# Mutating a nanobody against Prefoldin subunit 4

The target is Prefoldin subunit 4: MAATMKKTVAVEDVNVTFEDQKKINTFARNTNRMTEFKDEIEAKKKSLQNLQDASDDLMMAEDDTLLVPYQIGDVFISHTQEETQEMLEAAKEQLQQEIKDLEGKVSAIQQVLGDLKVQLYAKFGNNINLGADES

The starting nanobody, numbered sequentially rather than by an antibody scheme: QVQLQESGGGLVQAGGSLRLSCAASAATLSDYNVGWYRQAPGKERAAAAAALPGGITLAADSVKGRFTISRDNAKNTVYLQMNSLKPEDTAVYYCAAGLYDEPRFDYWGQGTQVTVSS

Predicted starting complex, target first:
Amino acid sequence: MAATMKKTVAVEDVNVTFEDQKKINTFARNTNRMTEFKDEIEAKKKSLQNLQDASDDLMMAEDDTLLVPYQIGDVFISHTQEETQEMLEAAKEQLQQEIKDLEGKVSAIQQVLGDLKVQLYAKFGNNINLGADES
Amino acid sequence: QVQLQESGGGLVQAGGSLRLSCAASAATLSDYNVGWYRQAPGKERAAAAAALPGGITLAADSVKGRFTISRDNAKNTVYLQMNSLKPEDTAVYYCAAGLYDEPRFDYWGQGTQVTVSS
């Protein structure tokens, strides 16, 4: 015992092989990554809503001939309002694409976690706690 | 090199509770598998519980529902909360740590005695 160390994470009556350990570690890493991606999606959705509100507000201001914050002159103000609307739309489109990409990553991770969960619970039953039922 | 120090062992009556601590130096335990092994008189050393990265834990049939392993990454410490103790839990308890990439425990503590009286 003192000179030789067991290479697996094993508990009494539960044999964890090297392959099992790799699956457990992959599950843990991907659970953390998925949580990070989901948090980022929620933050970007909030930012997207803020851009929608700003775009709506700008359109109402344009009808009232109100000026955008840099008030210099009629030509410049009119050009600035158009540029601002174009910039808002471009930012909204970029956020939408970023959200879509992140949702794809979450979906891919969910499939990996689902497969691993089935395998790990089939082998270990209630001797293992994966911690993240909803991941 | 990683050094592990157990504490919290002692004498307790059956049905009682103890909390073991495993403090580490020279390494960040959050990246390690950490196991609590025990060796009862006349028996081979066996792991009772293990904490893996990502909040995953393993527990033997003999202790599940009674022993809870947890981490405090700020203190670089792993705990074993032992509830509803039984005389058969009497053993020397060892903390062990190994990297999550390799299925082995490279570092071991000195052990702490837990004695459960009837």
């Amino acid at each position: 015992m003192a000179a030789t160390m067991k290479k697996t994470v094993a508990v009494e009556d539960v044999n964890v092989t090297f392959e099992d350990q790799k699956k457990i570690n992959t599950f843990a890493r991907n659970t953390n990554r998925m949580t990070e991606f989901k948090d980022e999606i929620e933050a970007k959705k909030k930012s997207l809503q803020n851009l929608q509100d700003a775009s709506d507000d700008l359109m109402m201001a344009e009808d009232d001939t109100l000026l955008v914050p840099y008030q210099i002159g009629d030509v410049f103000i009119s050009h600035t309002q158009e540029e601002t609307q174009e910039m808002l739309e471009a930012a909204k489109e970029q956020l939408q694409q970023e959200i879509k990409d992140l949702e794809g990553k979450v979906s891919a991770i969910q499939q990996v976690l689902g497969d691993l969960k089935v395998q790990l619970y089939a082998k270990f039953g209630n001797n293992i706690n994966l911690g993240a039922d909803e991941s | 090199q990683v050094q592990l120090q157990e504490s919290g062992g002692g004498l307790v009556q059956a049905g009682g509770s103890l909390r073991l601590s495993c403090a580490a130096s020279a390494a960040t335990l959050s990246d390690y598998n950490v196991g609590w092994y025990r060796q009862a008189p006349g028996k081979e050393r066996a792991a009772a519980a293990a904490a893996l990265p990502g909040g995953i834990t393993l527990a033997a049939d003999s202790v599940k529902g009674r022993f809870t392993i947890s981490r405090d990454n700020a203190k670089n410490t792993v705990y074993l909360q032992m509830n509803s103790l039984k005389p058969e839990d009497t053993a020397v308890y060892y903390c062990a740590a190994g990297l999550y990439d390799e299925p082995r425990f490279d570092y071991w503590g000195q052990g702490t005695q837990v004695t459960v009286s009837s």

None of these binders has been made or tested, so every structure and every effect on binding is a computed prediction.

## P103S/R104K

In the binder's CDR3, Pro103 rests against the target's Phe18 and Gln21, while Arg104 grazes its Lys6 and Lys7. What happens with serine and lysine in their places?

The variant ranks about the same, and the starting design stays. Neither new residue holds a steady contact, and contacts with target Ala28 and Asn25 also go. At this stage, the two positions seem to contribute little.

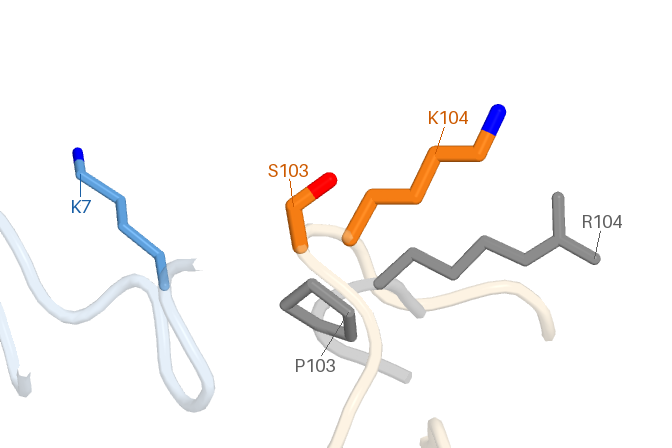
P103S/R104K near target Lys7, with the old binder laid onto the new pose, old side chains in gray, new ones in orange and target residues in blue. Throughout, dashed lines are the polar contacts of just the one model drawn; the discussion ignores those that don't recur across predictions.

## L52I/P53L

Over in CDR2, Leu52 lies against target Ile24, and Pro53 just reaches target Ala28. Do isoleucine and leucine suit this helix better?

The ranking hardly moves, so neither is kept. Ile52 lets go of target Ile24 while Leu53 takes it up, and two contacts elsewhere are lost. One hydrophobic contact has probably just replaced another.

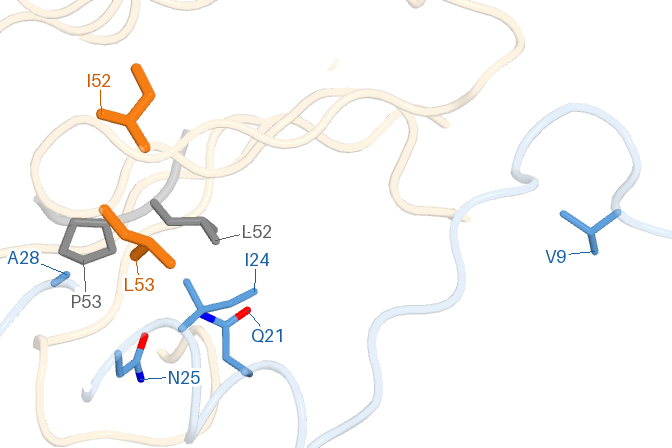
L52I/P53L beside target Gln21, Ile24, Asn25 and Ala28.

## G55S/Y100F/R104T

Gly55 in CDR2 brushes target Asn129 and Gly131. In CDR3, Tyr100 leans on target Arg29 and bonds through its backbone to target Asn25, while Arg104 skims target Lys6 and Lys7. What do serine, phenylalanine and threonine do here?

This step ranks far better and becomes the best design so far. Phe100 packs against target Asn25, with backbone hydrogen bonds to both that residue and Gln21. Thr104 settles on target Lys6, and Ser55 stays peripheral. The unchanged Pro103 gains a backbone hydrogen bond with target Val9, and Leu58 reaches target Val11. Removing a positive charge beside two lysines may let CDR3 approach, though no single mutation can be credited.

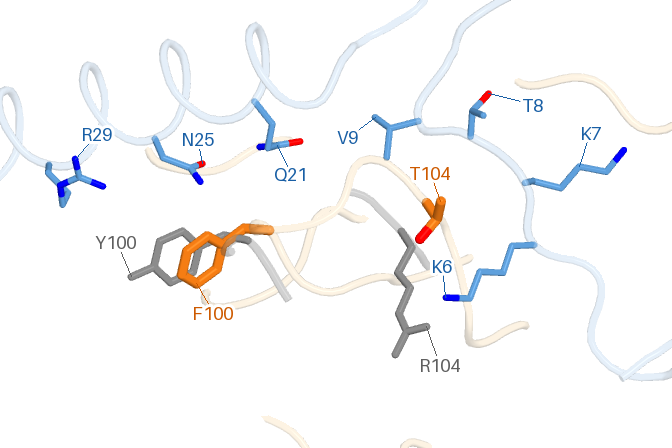
Y100F/R104T with target Lys6, Lys7, Val9, Gln21, Asn25 and Arg29.

## P53D/I56V/D101P

The binder's Ile56 sits among target Ile24, Phe27, Ile128 and Leu130, while its Pro53 and Asp101 only skim the target helix. Suppose they become valine, aspartate and proline, respectively: how does the design fare?

It ranks far worse and is dropped. No reliable binding pose emerges, so there are no contacts to explain why. A charge beside a hydrophobic patch, a smaller side chain within it and a constrained CDR3 backbone could each contribute.

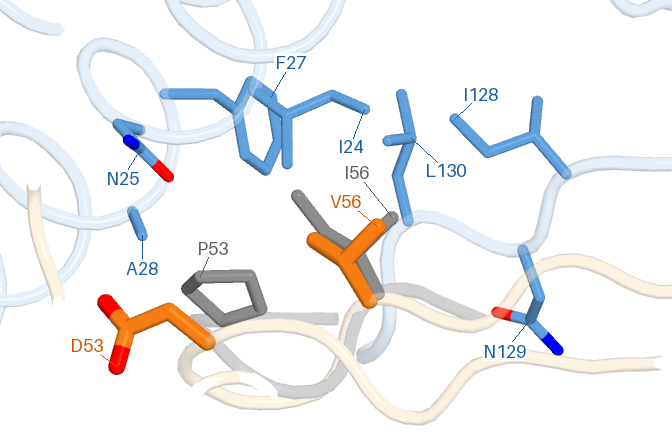
P53D/I56V with target Ile24, Phe27, Ile128 and Leu130.

## F100L/F105Y

Phe100 contacts target Gln21 and Asn25. Further along CDR3, Phe105 pairs its backbone with target Lys7 and rests on target Val9. What follows if the first ring gives way to leucine and the second gains a hydroxyl?

The pair ranks better, and both mutations are carried forward. Leu100 keeps only the backbone bond to target Asn25. Tyr105 retains its backbone pairing and now lies along target Lys7, Thr8 and Val9. That broader contact plausibly explains the gain, although the mutations are not tried separately.

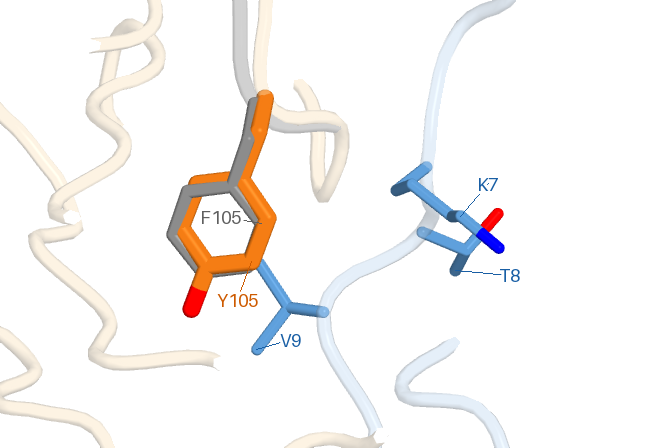
F105Y alongside target Lys7, Thr8 and Val9.

## S55F/P103E

Ser55 hovers by target residues 129 to 131. Pro103 now bonds to the backbone of target Val9 and nestles against the target's Val16, Thr17 and Phe18. How do phenylalanine at 55 and glutamate at 103 compare?

They rank far worse and are discarded. Phe55 finds little to touch, and Glu103 trades the proline's contacts for one with target Lys7. Hydrogen bonds from binder Asn33 and Tyr37 disappear too. Proline was replaceable in the starting design, but it may matter now that it fits the target more closely.

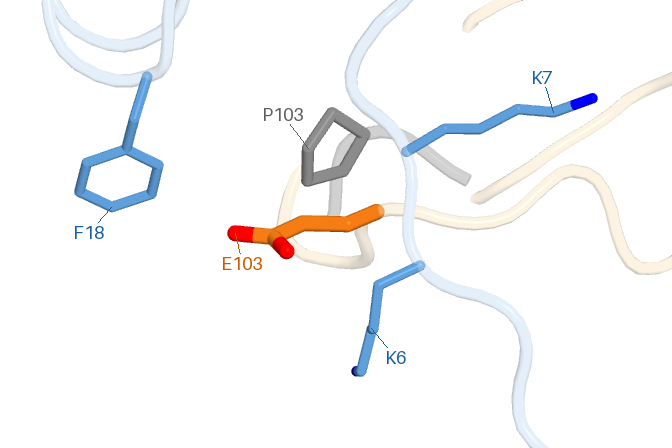
P103E with target Lys6, Lys7 and Phe18, the old binder laid onto the new pose.

## L58Y/Y107R

Leu58 in CDR2 bridges target Val11 and Ile128, whereas Tyr107 in CDR3 has no lasting contact. What comes of tyrosine at 58 and arginine at 107?

The result ranks far worse, with no dependable pose, and is set aside. Tyrosine may be too bulky and polar for the space between two aliphatic residues, though an effect of Arg107 on its own loop cannot be excluded.

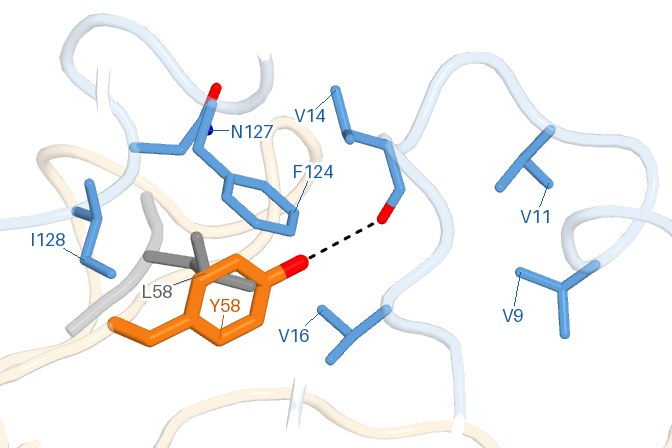
L58Y among target Val11, Val16, Phe124 and Ile128.

## L58I/P103G/D106E

Binder Asp106 forms a salt bridge with target Lys6. What if it lengthens to glutamate, Leu58 on target Val11 and Ile128 becomes isoleucine, and Pro103 on target Val16 to Phe18 becomes glycine?

Against the best design so far, which stays, this ranks far worse. Ile58 keeps both partners, but Gly103 only grazes target residues 7 to 9, and Glu106 loses the salt bridge. The damage therefore seems to lie in CDR3, where glycine offers neither proline's packing surface nor its stiffness.

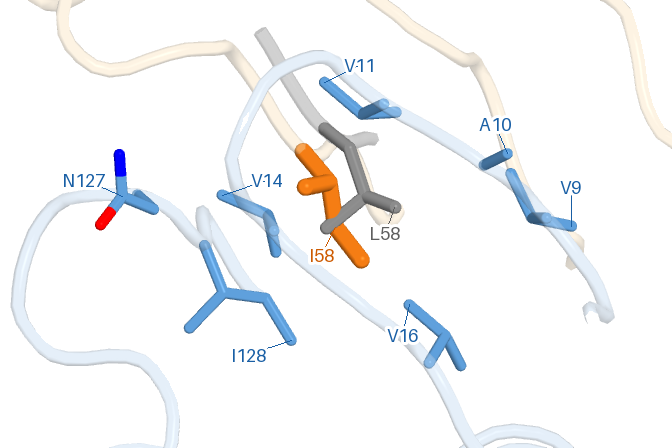
L58I with target Val11, Val16, Asn127 and Ile128.

## L58K/L100I

Take Leu58 again, between target Val11 and Ile128, along with Leu100, whose backbone bonds to target Asn25. How do lysine and isoleucine serve in their places?

This step ranks far worse and is not kept. The complex cannot be placed with confidence. Burying a lysine's charge among hydrophobic side chains is a likely cost, but its effect is not separated from that of Ile100.

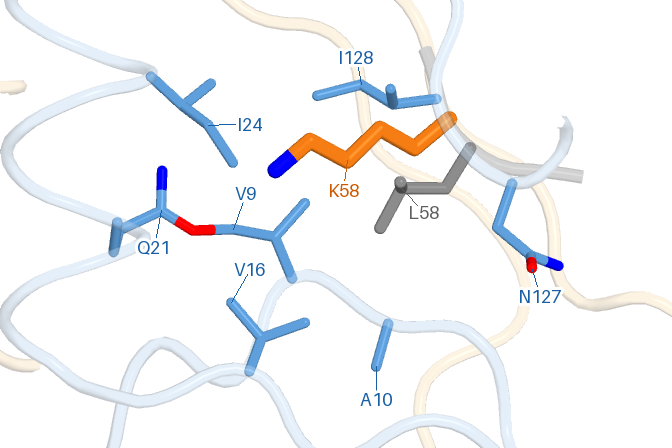
L58K with target Val9, Val16, Ile24 and Ile128.

## N33H/P103T/Y105M

Asn33 in CDR1 touches target Val9 and hydrogen bonds to target Gln21. Pro103 and Tyr105 pair with the target backbone at Val9 and Lys7. What do histidine, threonine and methionine make of these sites?

Together they rank far worse, so none is retained. His33 keeps the Val9 contact without the hydrogen bond, and Met105 has no steady partner. Thr103 does form new hydrogen bonds to the backbone of target Lys7 and Thr8, but these apparently cannot repay the loss of the proline and tyrosine contacts.

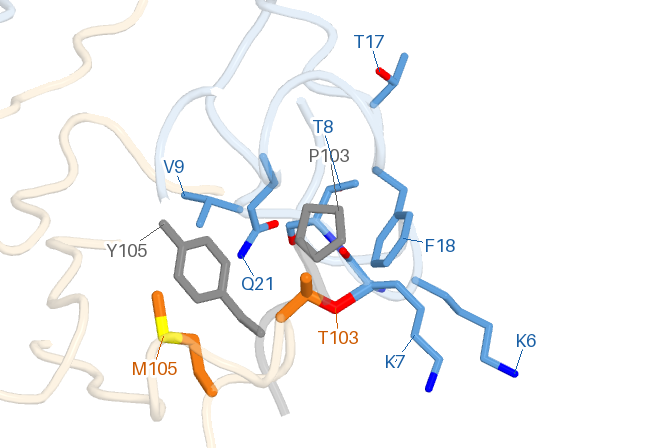
P103T/Y105M with target Lys7, Thr8, Val9, Phe18 and Gln21.

## S55R/L58P/Y105N

Ser55 lies loosely near target Gly131, Leu58 spans target Val11 and Ile128, and Tyr105 covers target Lys7 to Val9. Where do arginine, proline and asparagine leave the design?

It ranks far worse, without a trustworthy pose, and goes no further. Proline could distort the strand in which binder Thr57 and Ala59 pair with the target backbone, and asparagine lacks tyrosine's broad face. Either is a plausible cause.

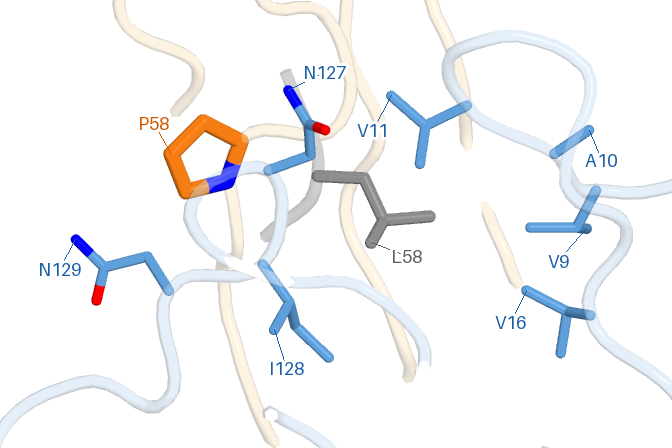
L58P near target Val11, Asn127, Ile128 and Asn129, the variant laid onto the earlier design's pose.

## N33T/A59W/D106M

Three binder residues make polar links: Asn33 to target Gln21, the backbone of CDR2's Ala59 to target Asn127, and Asp106 to target Lys6. What is the effect of threonine, tryptophan and methionine?

The variant ranks far worse and is rejected. With no convincing pose, the reasons are guesses: tryptophan may crowd the backbone pairing, and methionine cannot form a salt bridge.

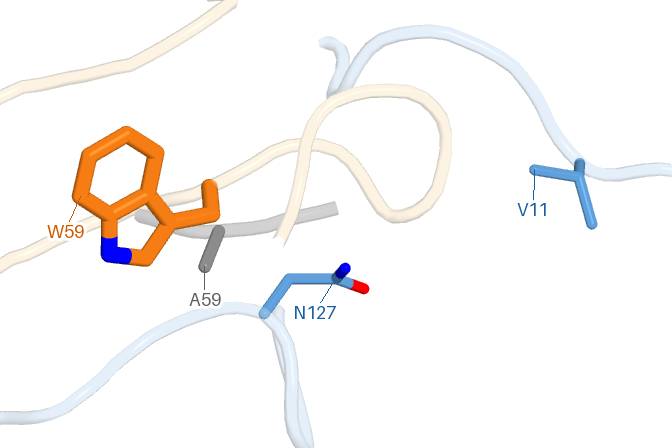
A59W beside target Val11 and Asn127.

## P103N/Y105F

Pro103 fits against target Val16 to Phe18, and Tyr105 against target Lys7 to Val9. What happens when the first becomes asparagine and the second returns to phenylalanine?

The combination ranks far worse, leaving the best design so far unchanged. Asn103 touches only target Gln21, Phe105 touches only target Val9, and both backbone pairings vanish. Phe105 made its pairing earlier alongside Pro103, so losing the proline is the likelier cause.

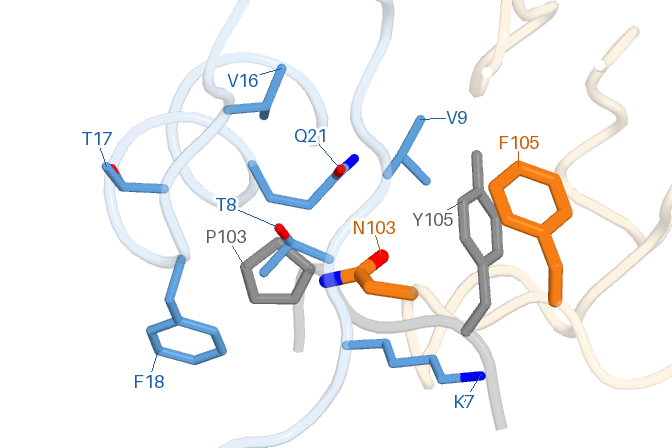
P103N/Y105F with target Lys7 to Val9, Val16 to Phe18, and Gln21.

## L52F/I56V/Y105W

Leu52 and Ile56 share target Ile24, with Ile56 also meeting target Phe27, Ile128 and Leu130. Tyr105 lines target Lys7 to Val9. Does resizing them to phenylalanine, valine and tryptophan change the fit?

This design ranks far worse and is abandoned. The binder shifts on the target. Phe52 still reaches Ile24, Val56 no longer does, and Trp105 makes no stable contact. The larger rings may not fit the earlier arrangement.

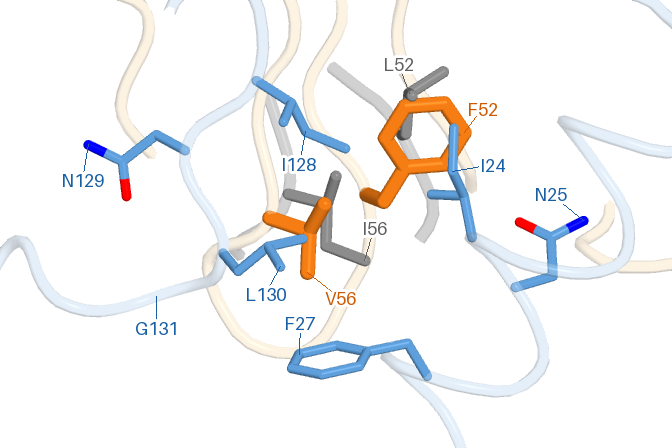
L52F/I56V with target Ile24, Phe27, Ile128 and Leu130.

## I56V/L100V/D106Y

Now consider valine both for Ile56, in that same hydrophobic cluster, and for Leu100, bonded to target Asn25. With tyrosine replacing Asp106 opposite target Lys6, which way does the ranking go?

The step ranks worse, and the mutations are left behind. Val56 loses target Phe27. Val100 and Tyr106 still touch their partners, but without the hydrogen bond and the salt bridge. Simple packing seems an incomplete substitute for those polar links.

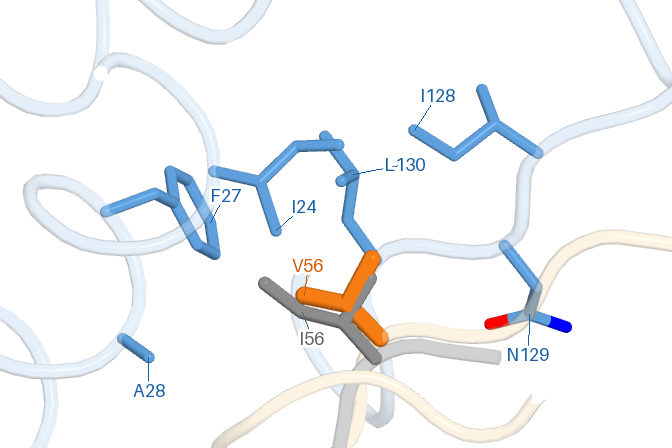
I56V among target Ile24, Phe27, Ala28, Ile128 and Leu130.

## L58I/Y105Q

What about isoleucine for Leu58, on target Val11 and Ile128, together with glutamine for Tyr105, on target Lys7 to Val9?

These rank far worse and are not adopted. Ile58 again preserves both contacts, whereas Gln105 holds none, and binder Tyr37 and Leu100 lose hydrogen bonds. New framework contacts with target Ala10 and Glu12 do not compensate. The missing ring is the stronger suspect, though Ile58 is never tried alone.

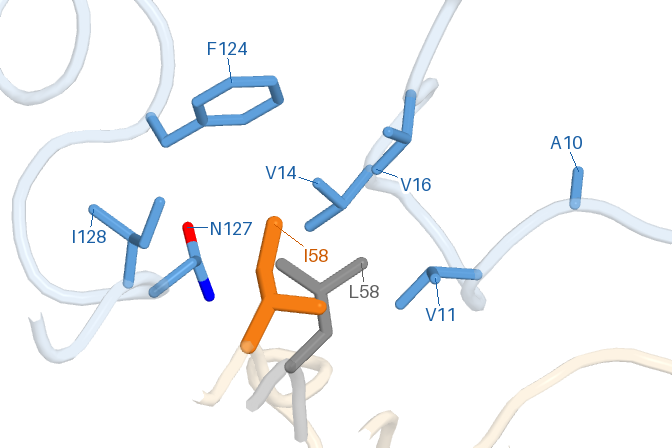
L58I with target Val11, Val14, Phe124 and Ile128.

## G54P/P103Y

Gly54 in CDR2 just brushes target Ala28, while Pro103 engages target Val9 and Val16 to Phe18. What if CDR2 gains a proline and CDR3 exchanges its own for tyrosine?

The outcome ranks far worse, yields no credible pose and is dropped. Proline may forbid a backbone shape that glycine allows at 54, while tyrosine at 103 may undo the compact fit of CDR3.

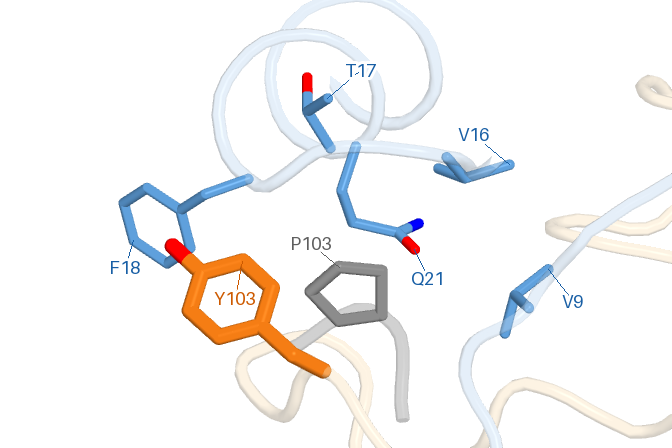
P103Y near target Val9, Val16, Thr17 and Phe18, the variant laid onto the earlier design's pose.

## S55R/D101S

Ser55 lightly touches target Asn129, Leu130 and Gly131, and Asp101 lightly touches target Phe18. Do arginine and serine make any difference there?

The design ranks better, and both mutations are kept. Each new residue has the same faint contacts as before, while Pro103 adds packing against target Val9, so the contacts explain little. The added positive charge might complement the target's acidic tail just beyond Gly131, but that is conjecture.

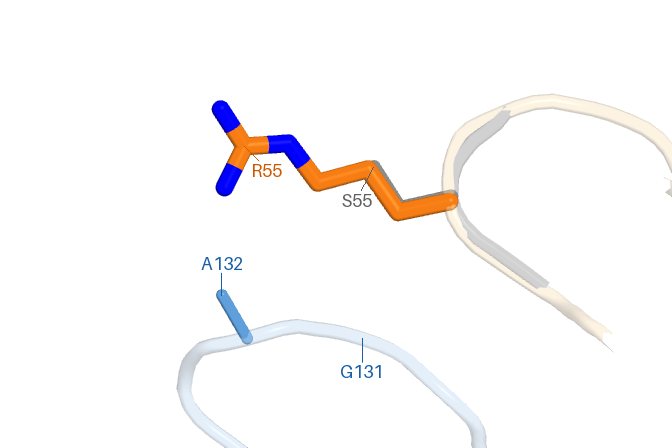
S55R beside target Gly131 and Ala132.

## G55R/Y100L/D101S/R104T/F105Y

These five mutations give the best design overall, which ranks far better than the start and has a confidently predicted interface.

Its sequence: QVQLQESGGGLVQAGGSLRLSCAASAATLSDYNVGWYRQAPGKERAAAAAALPGRITLAADSVKGRFTISRDNAKNTVYLQMNSLKPEDTAVYYCAAGLLSEPTYDYWGQGTQVTVSS

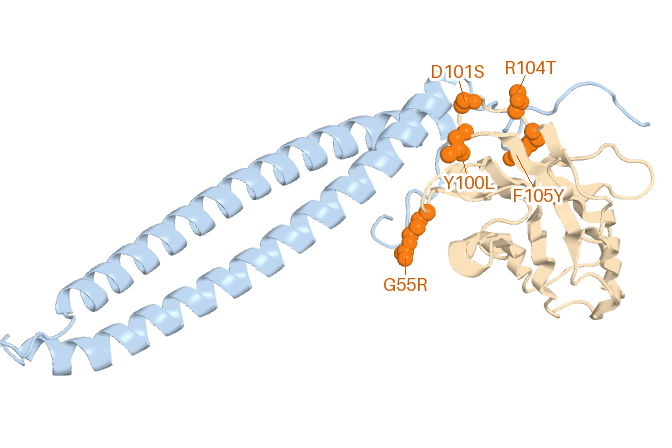
The whole final complex, with the target in pale blue, the binder in pale orange and the side chains that differ from the start as orange spheres.

So what does this target want from a binder? In CDR2, the predictions favor medium-sized aliphatic side chains: Leu52 on target Ile24, Ile56 among target Ile24, Phe27, Ile128 and Leu130, and Leu58 between target Val11 and Ile128. Beside them, binder Thr57 and Ala59 pair with the backbone of target Asn129 and Asn127.

In CDR3, they favor proline at 103 and tyrosine at 105, which hold the target's Lys7 to Val9 segment through backbone bonds and packing. Neutral Thr104 lies between them, and the short, acidic Asp106 meets target Lys6. Binder Asn33 and the backbone of Leu100 add hydrogen bonds to target Gln21 and Asn25. The rim positions 55 and 101 leave room for change, with arginine and serine favored as a pair.

The predictions argue against a charge, an aromatic ring or a proline at 58, against shortening Ile56, and against replacing Pro103, Tyr105 or Asp106 once they are engaged. Every step changes several residues at once, so these preferences are inferences, firmest at 103 and 105, where different replacements repeatedly lose the same contacts.